Interviewer: What is the target?

Designer: The small subunit of acetolactate synthase from Bacteroidota, or possibly one domain of it.

Interviewer: And the site?

Designer: A helix, a neighbouring strand and the loops beside them. The structures and outcomes here are a model's predictions, plausible but never measured.

Interviewer: The target sequence is: MKEKRFKLSVFTENMPGMLSRITIIFTRRKINIESLNVSESEVKGISRFKIVVHTSEEQIIKITKQLEKQVDVLKANYYSESDMLLQGLEGTKFSKNTIN

The starting design, an 84-residue minibinder, is: SELYLLFMQRIFNELDKYGLPFNVKRVPKDNGEIILIITIYKGKKSKTIIVKTKEDIDDEKEIEKLFKKVAKKIKKYAKELLSN

A model of the two together, with the target as the first chain:
Amino acid sequence: MKEKRFKLSVFTENMPGMLSRITIIFTRRKINIESLNVSESEVKGISRFKIVVHTSEEQIIKITKQLEKQVDVLKANYYSESDMLLQGLEGTKFSKNTIN
Amino acid sequence: SELYLLFMQRIFNELDKYGLPFNVKRVPKDNGEIILIITIYKGKKSKTIIVKTKEDIDDEKEIEKLFKKVAKKIKKYAKELLSN
């Protein structure tokens, strides 16, 4: 299987242990996280995780589906790193689905 | 390695304790070394920790010593940021 660099954007409620629940998904698959950014989103009480990994598209699809099944995960999307247009739309996607 | 992956999970968990935004970037080098760049933020302020290790580390004592050193710095910087 061909491996590529993917970026995941994950929005969650700000809950204790949320980071561990997200990152263990990658650890159990023996996937190195190349970059992890954790910040507050524009919506108070909603956290944003930006995760960069090298893996197969098959794996990132499974990971994204697993993330979306988590209670308190509001949205999970992935993009290939070569898709520069979608990187710029990451924040726009959440803003259009904003929880006030 | 399994030890490296577990080490990274412990770093993430340590950072999570303080509730501050953070960034962790992994920079692999040609010689097998890994540079970790850990930045913790509070508003416009930030603190950065640079960690050198290797992906194929297999010495449990070495990795435990490294984790304790990094965790101490994370605690120090997070508390400094929170106290301001």

How do they meet?

Designer: The binder's first helix lies along the target's helix, around Leu19, Thr23 and Thr27. Its first strand pairs with the target's strand through backbone hydrogen bonds to Glu34, Leu36 and Val38. Each variant mutates the binder and is compared with the current lead, initially this design.

Interviewer: Do asparagine 13 to arginine, phenylalanine 22 to tyrosine and glutamate 55 to threonine sacrifice binding strength?

Designer: Yes, predicted strength drops, and the variant has no reliable placement. Phe22 rests on the target's Leu19, Leu36 and Val38, where an added hydroxyl may fit poorly, but the other mutations could equally be responsible.

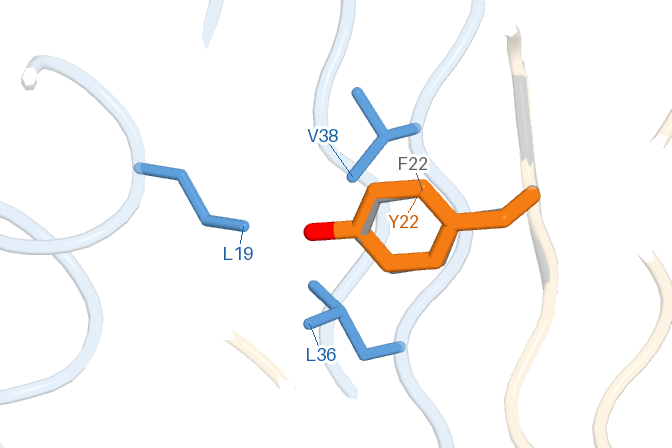
Phenylalanine 22 to tyrosine, overlaid on the earlier pose, with the old side chain gray, the new one orange, and the target's Leu19, Leu36 and Val38 blue. Each close-up shows one of several predicted models, with close polar atoms joined by dashes; the description keeps to bonds found in a majority of the models.

Interviewer: After leucine 5 to tyrosine, how well does the binder bind?

Designer: Probably less well. In the first helix, Leu5 lies against the target's Lys30 and Asn32. With tyrosine the model finds no convincing complex, so contacts cannot tell us why.

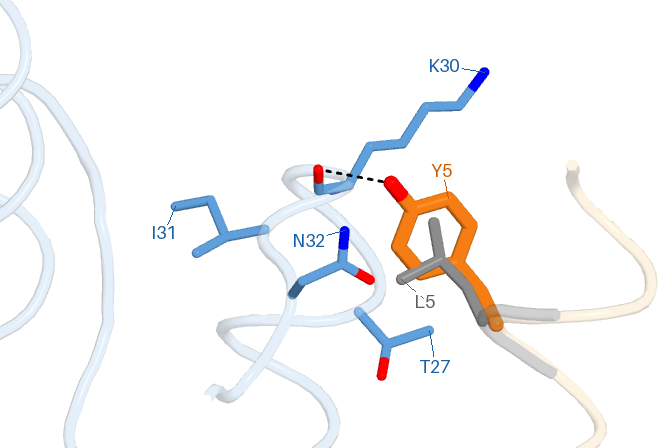
Leucine 5 to tyrosine near the target's Thr27, Lys30, Ile31 and Asn32.

Interviewer: What is the expected outcome of glutamate 2 to leucine, leucine 5 to glycine and asparagine 23 to leucine?

Designer: Probably diminished binding, with the pose uncertain. Leucines cannot reproduce Glu2's salt bridge to the target's Lys30 or Asn23's hydrogen bond to its Asn37, and glycine tends to loosen helices.

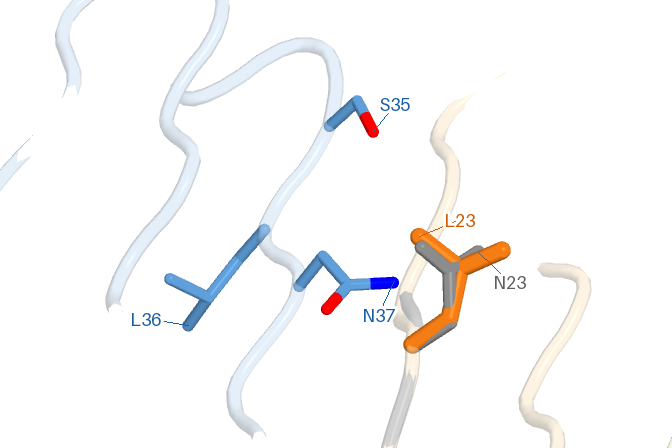
Asparagine 23 to leucine beside the target's Ser35, Leu36 and Asn37.

Interviewer: Do asparagine 13 to threonine and phenylalanine 22 to serine cost binding strength?

Designer: No, predicted strength improves greatly, making this the current lead. Thr13 hydrogen-bonds to the target's Ser20, which Asn13 only grazed. Ser22 gives up the ring's packing but keeps the backbone bond to the target's Val38. The binder's helix gains contacts with the target's Gly17, Leu19 and Ile24, perhaps by settling closer, though neither mutation can claim the credit alone.

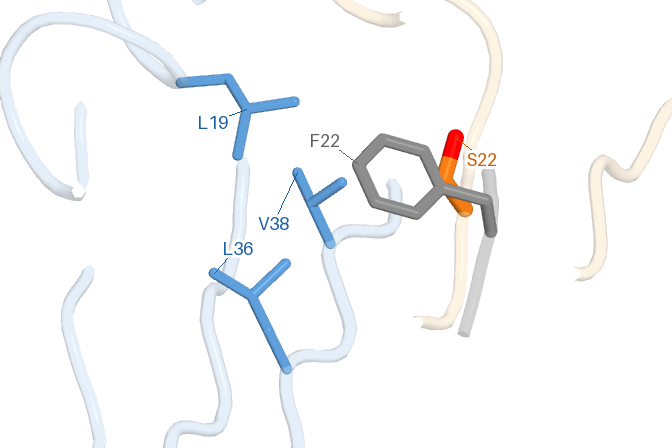
Phenylalanine 22 to serine facing the target's Leu19, Leu36 and Val38.

Interviewer: How well does it bind after asparagine 23 to glutamate, lysine 25 to glutamate and arginine 26 to phenylalanine?

Designer: Probably far less well, and no dependable pose emerges. These first-strand mutations remove positive charge and add negative charge near the target's Glu34, which Arg26 lies against, so repulsion is plausible.

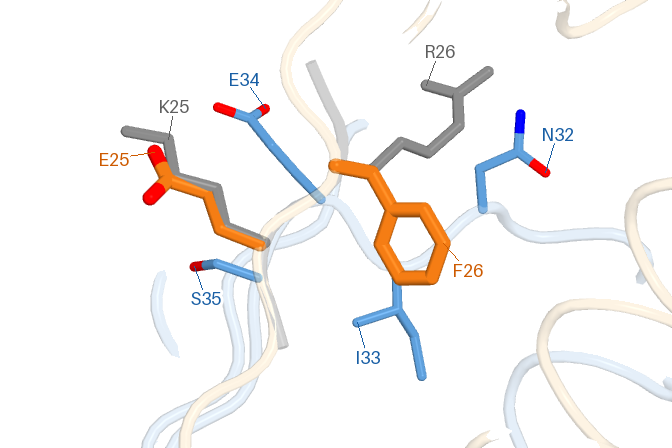
Arginine 26 to phenylalanine and lysine 25 to glutamate along the target's Asn32 to Ser35.

Interviewer: What should we expect from phenylalanine 12 to proline?

Designer: Probably much weaker binding, with no trustworthy placement. Phe12 covers the target's Leu19, Thr23, Ile33 and Leu36. Proline likely both uncovers that mostly hydrophobic patch and kinks the binder's helix.

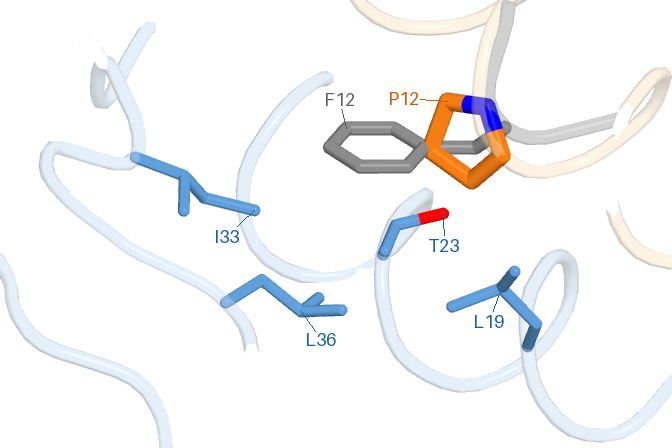
Phenylalanine 12 to proline, overlaid on the earlier pose, by the target's Leu19, Thr23, Ile33 and Leu36.

Interviewer: Do asparagine 23 to serine and leucine 36 to glutamine, both in the binder, sacrifice strength?

Designer: Yes, in the prediction. The shorter Ser23 touches the target's Asn37 but loses the hydrogen bond. The binder's position 36, in its second strand, has no lasting target contact either way, though glutamine might disturb the fold.

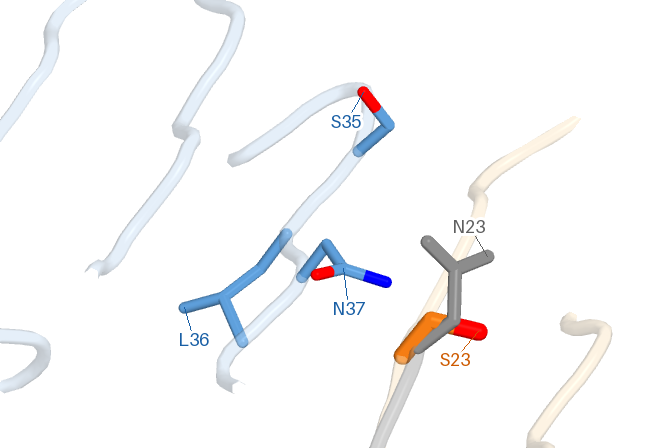
Asparagine 23 to serine beside the target's Ser35, Leu36 and Asn37.

Interviewer: After glutamate 2 to threonine, aspartate 16 to serine and serine 22 to arginine, how does it bind?

Designer: Probably much less well, and its position becomes unclear. Asp16 hydrogen-bonds to the side chain and backbone of the target's Ser20, which serine may not reach. The variant also removes the charge for Glu2's salt bridge and puts arginine beside a hydrophobic patch.

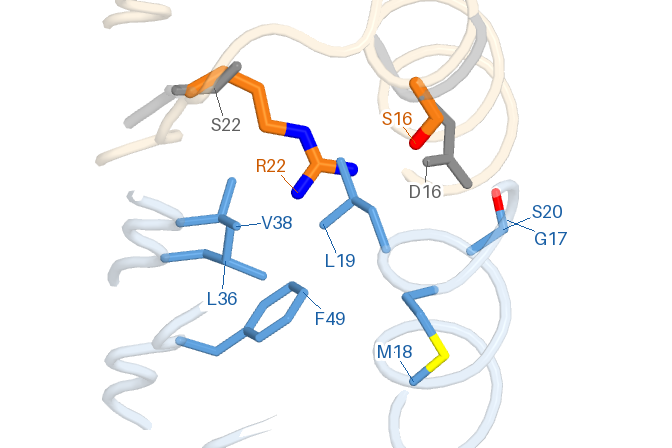
Aspartate 16 to serine and serine 22 to arginine, overlaid on the earlier pose, near the target's Gly17 to Ser20, Leu36 and Val38.

Interviewer: What is the expected outcome of serine 22 to leucine?

Designer: Probably greatly improved binding, and it becomes the current lead. Leu22 keeps the backbone bond to the target's Val38, packs against that residue and adds a backbone hydrogen bond to its Asn37, although the binder's Pro21 loses touch with the target's Ser39. Leucine plausibly supplies hydrophobic contact that serine cannot, without a ring's bulk.

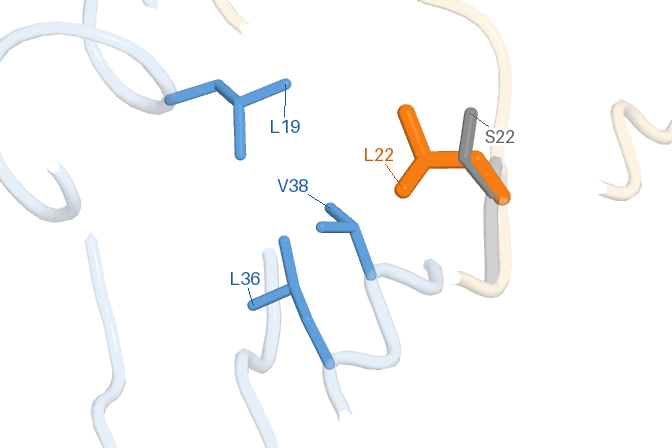
Serine 22 to leucine facing the target's Leu19, Leu36 and Val38.

Interviewer: Do phenylalanine 12 to tyrosine and tyrosine 41 to phenylalanine give up strength?

Designer: Yes, modelled strength falls. Tyr12 keeps the ring's contacts and adds the target's Leu36, while second-strand position 41 stays off the interface. The contacts don't explain the loss, though burying a hydroxyl could be costly.

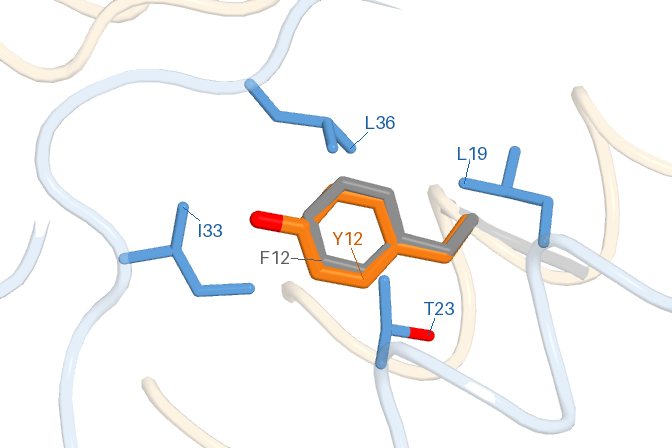
Phenylalanine 12 to tyrosine against the target's Leu19, Thr23, Ile33 and Leu36.

Interviewer: How does it bind after aspartate 16 to leucine, leucine 22 to tyrosine and lysine 25 to glutamate?

Designer: Probably far less well, without a settled pose. Leucine cannot replace Asp16's hydrogen bonds to the target's Gly17 and Ser20. Tyr22 may crowd the target's Val38, and Glu25 may repel its Glu34.

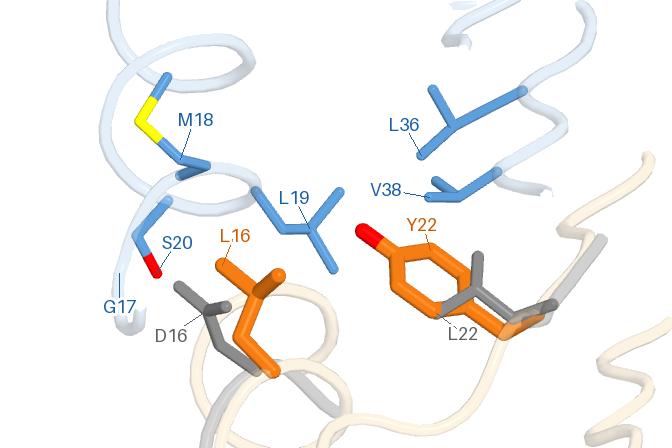
Aspartate 16 to leucine and leucine 22 to tyrosine, overlaid on the earlier pose, near the target's Gly17 to Ser20, Leu36 and Val38.

Interviewer: What is expected of lysine 45 to arginine?

Designer: Probably unchanged binding, so the current lead stays. This third-strand position keeps its charge and makes no persistent target contact. The binder's Gln9 loses a hydrogen bond to the backbone of the target's Ser20, apparently at little cost.

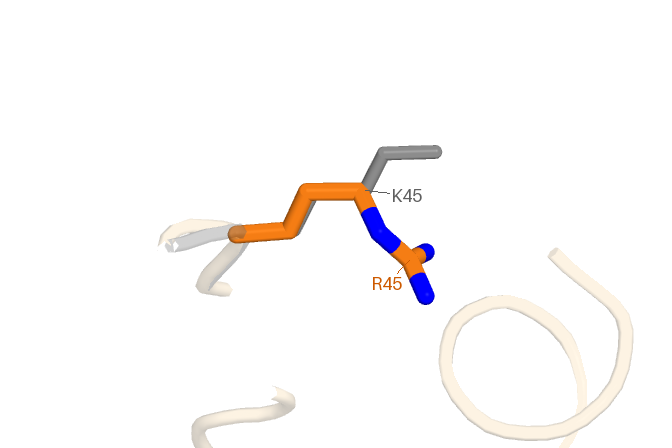
Lysine 45 to arginine, with no target residue close enough to draw.

Interviewer: Do threonine 13 to tryptophan, leucine 15 to asparagine and arginine 26 to lysine sacrifice strength?

Designer: Yes, the predicted loss is large, and no credible complex forms. Tryptophan may be too bulky for Thr13's place beside the target's Ser20. Leu15 hardly reaches the target, but asparagine could weaken the helix. Lysine's part is unclear.

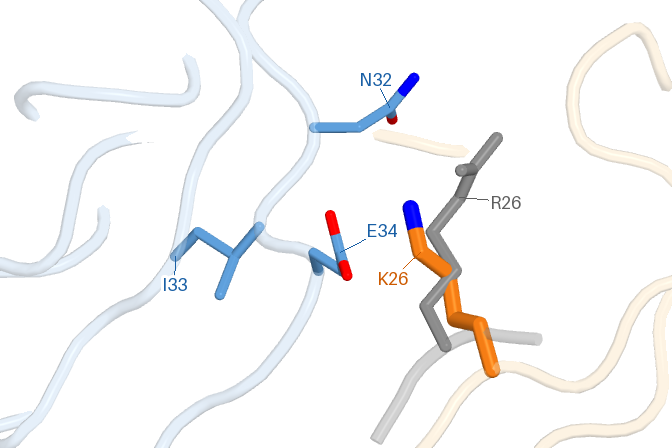
Arginine 26 to lysine, overlaid on the earlier pose, beside the target's Asn32, Ile33 and Glu34.

Interviewer: After leucine 5 to asparagine, leucine 22 to phenylalanine and arginine 26 to phenylalanine, how does it bind?

Designer: Probably much less well, with its placement in doubt. All three replace interface side chains. The ring at 22 may fit the target's Val38 less neatly, but losing Leu5's and Arg26's packing around its Asn32 could matter as much.

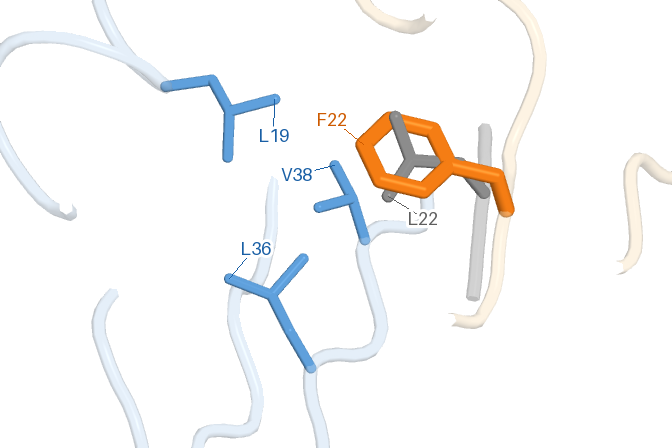
Leucine 22 to phenylalanine facing the target's Leu19, Leu36 and Val38.

Interviewer: What is the expected outcome of leucine 5 to tyrosine with phenylalanine 12 to tyrosine?

Designer: Probably diminished binding. Tyr5 adds a hydrogen bond to the backbone of the target's Lys30, but Tyr12 trades the target's Leu19 for its Leu36. Leu22 also reaches that leucine, while losing its bond to the target's Asn37. Tyr12 is common to two setbacks, which makes it a suspect.

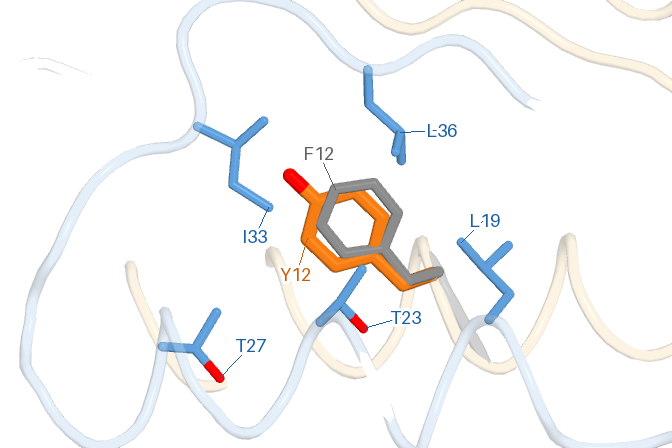
Phenylalanine 12 to tyrosine near the target's Leu19, Thr23, Thr27, Ile33 and Leu36.

Interviewer: Do leucine 5 to tyrosine, threonine 13 to asparagine and lysine 54 to methionine cost strength?

Designer: No, predicted strength improves, and this becomes the current lead. Tyr5 packs against the target's Lys30 and Asn32 and bonds to that lysine's backbone. Asn13 keeps the bond to the target's Ser20, and third-strand Met54 has no regular target contact. The gain comes despite Phe12 leaving the target's Leu19 and Gln9 losing its bond to the Ser20 backbone. Tyr5 may help, but it hurt the starting design, so any benefit seems to depend on context.

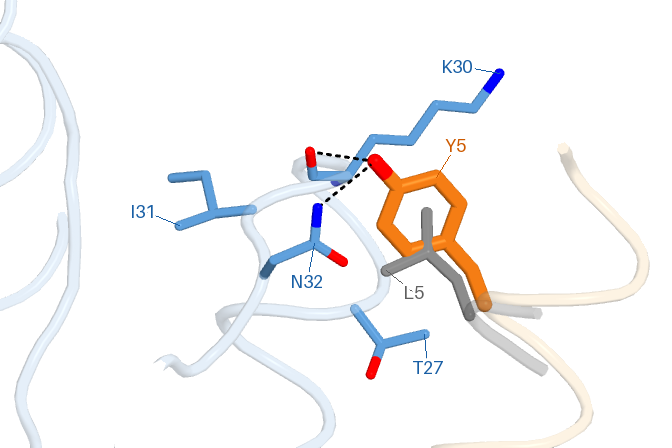
Leucine 5 to tyrosine near the target's Thr27, Lys30, Ile31 and Asn32.

Interviewer: How does it bind after tyrosine 4 to phenylalanine and lysine 25 to tyrosine?

Designer: Probably less well. Position 4, in the helix, only brushes the target's Asn32 either way. Tyr25 gains packing against the target's Glu34 and Ser35, and Phe12 regains its Leu19, so contacts don't explain the decline. Losing a positive charge near that glutamate might.

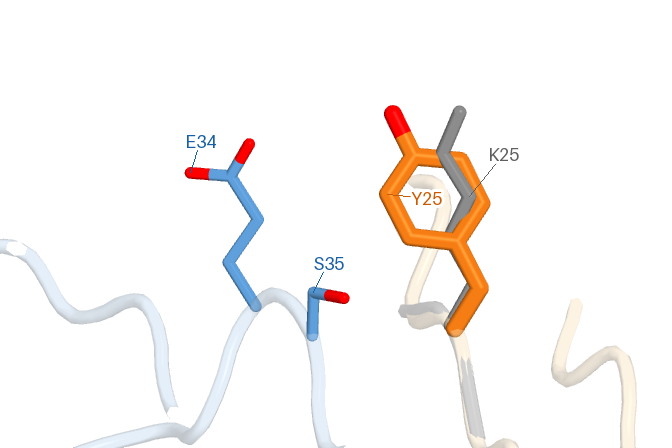
Lysine 25 to tyrosine beside the target's Glu34 and Ser35.

Interviewer: What should we expect from phenylalanine 12 to tyrosine, asparagine 13 to tyrosine and arginine 26 to lysine?

Designer: Probably much weaker binding. Tyr13 loses the hydrogen bond to the target's Ser20. Lys26 bonds to the target's Asn32 but stops packing against its Glu34, and the binder's Glu55 loses its own bond to that asparagine. Tyr12's added contact with the target's Leu19 and Gln9's restored backbone bond apparently cannot compensate.

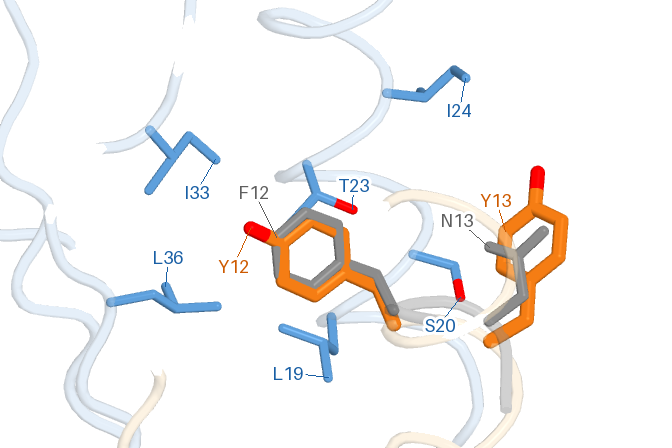
Phenylalanine 12 to tyrosine and asparagine 13 to tyrosine near the target's Leu19, Ser20, Thr23, Ile24, Ile33 and Leu36.

Interviewer: Which design comes out best?

Designer: The one carrying leucine 5 to tyrosine, phenylalanine 22 to leucine and lysine 54 to methionine, with position 13 back at asparagine. It is predicted to bind far better than the start, with a confidently modelled interface.

Its sequence is: SELYYLFMQRIFNELDKYGLPLNVKRVPKDNGEIILIITIYKGKKSKTIIVKTMEDIDDEKEIEKLFKKVAKKIKKYAKELLSN

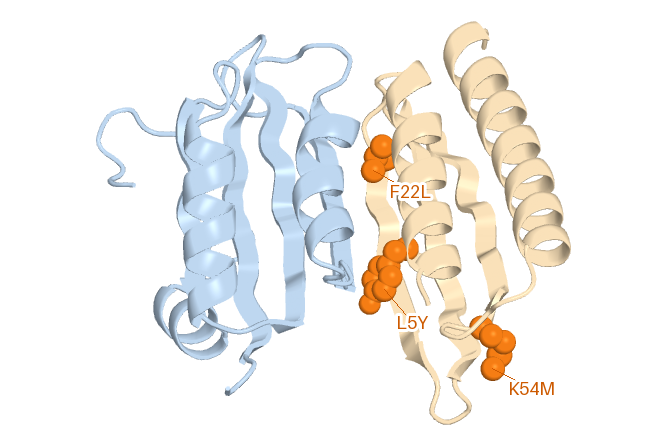
The final complex, with the target pale blue, the binder pale orange and side chains that differ from the start as orange spheres.

Interviewer: So what does this target want from a binder?

Designer: The predictions favor a strand paired with the target's Glu34, Leu36 and Val38, and a helix alongside. At the hydrophobic centre, they favor the binder's Phe12 over the target's Ile33 and Leu36, and a medium-sized leucine at 22 against its Val38.

Around that centre, the best design keeps polar partners: Asp16 and a small polar residue at 13 for the target's Ser20, Gln9 for its Thr23 and Thr27, Asn23 for its Asn37, Glu2 for its Lys30, and Glu55 for its Asn32. Arg26 lies against the target's Glu34, and tyrosine at 5 suits its Lys30 loop in some contexts.

The predictions disfavor proline at 12. Less certainly, since these mutations came in groups, they disfavor tyrosine at 12, bulky residues at 13, aromatic rings or arginine at 22, and removing positive charge at 25 and 26. Extra contacts alone do not ensure better predicted binding.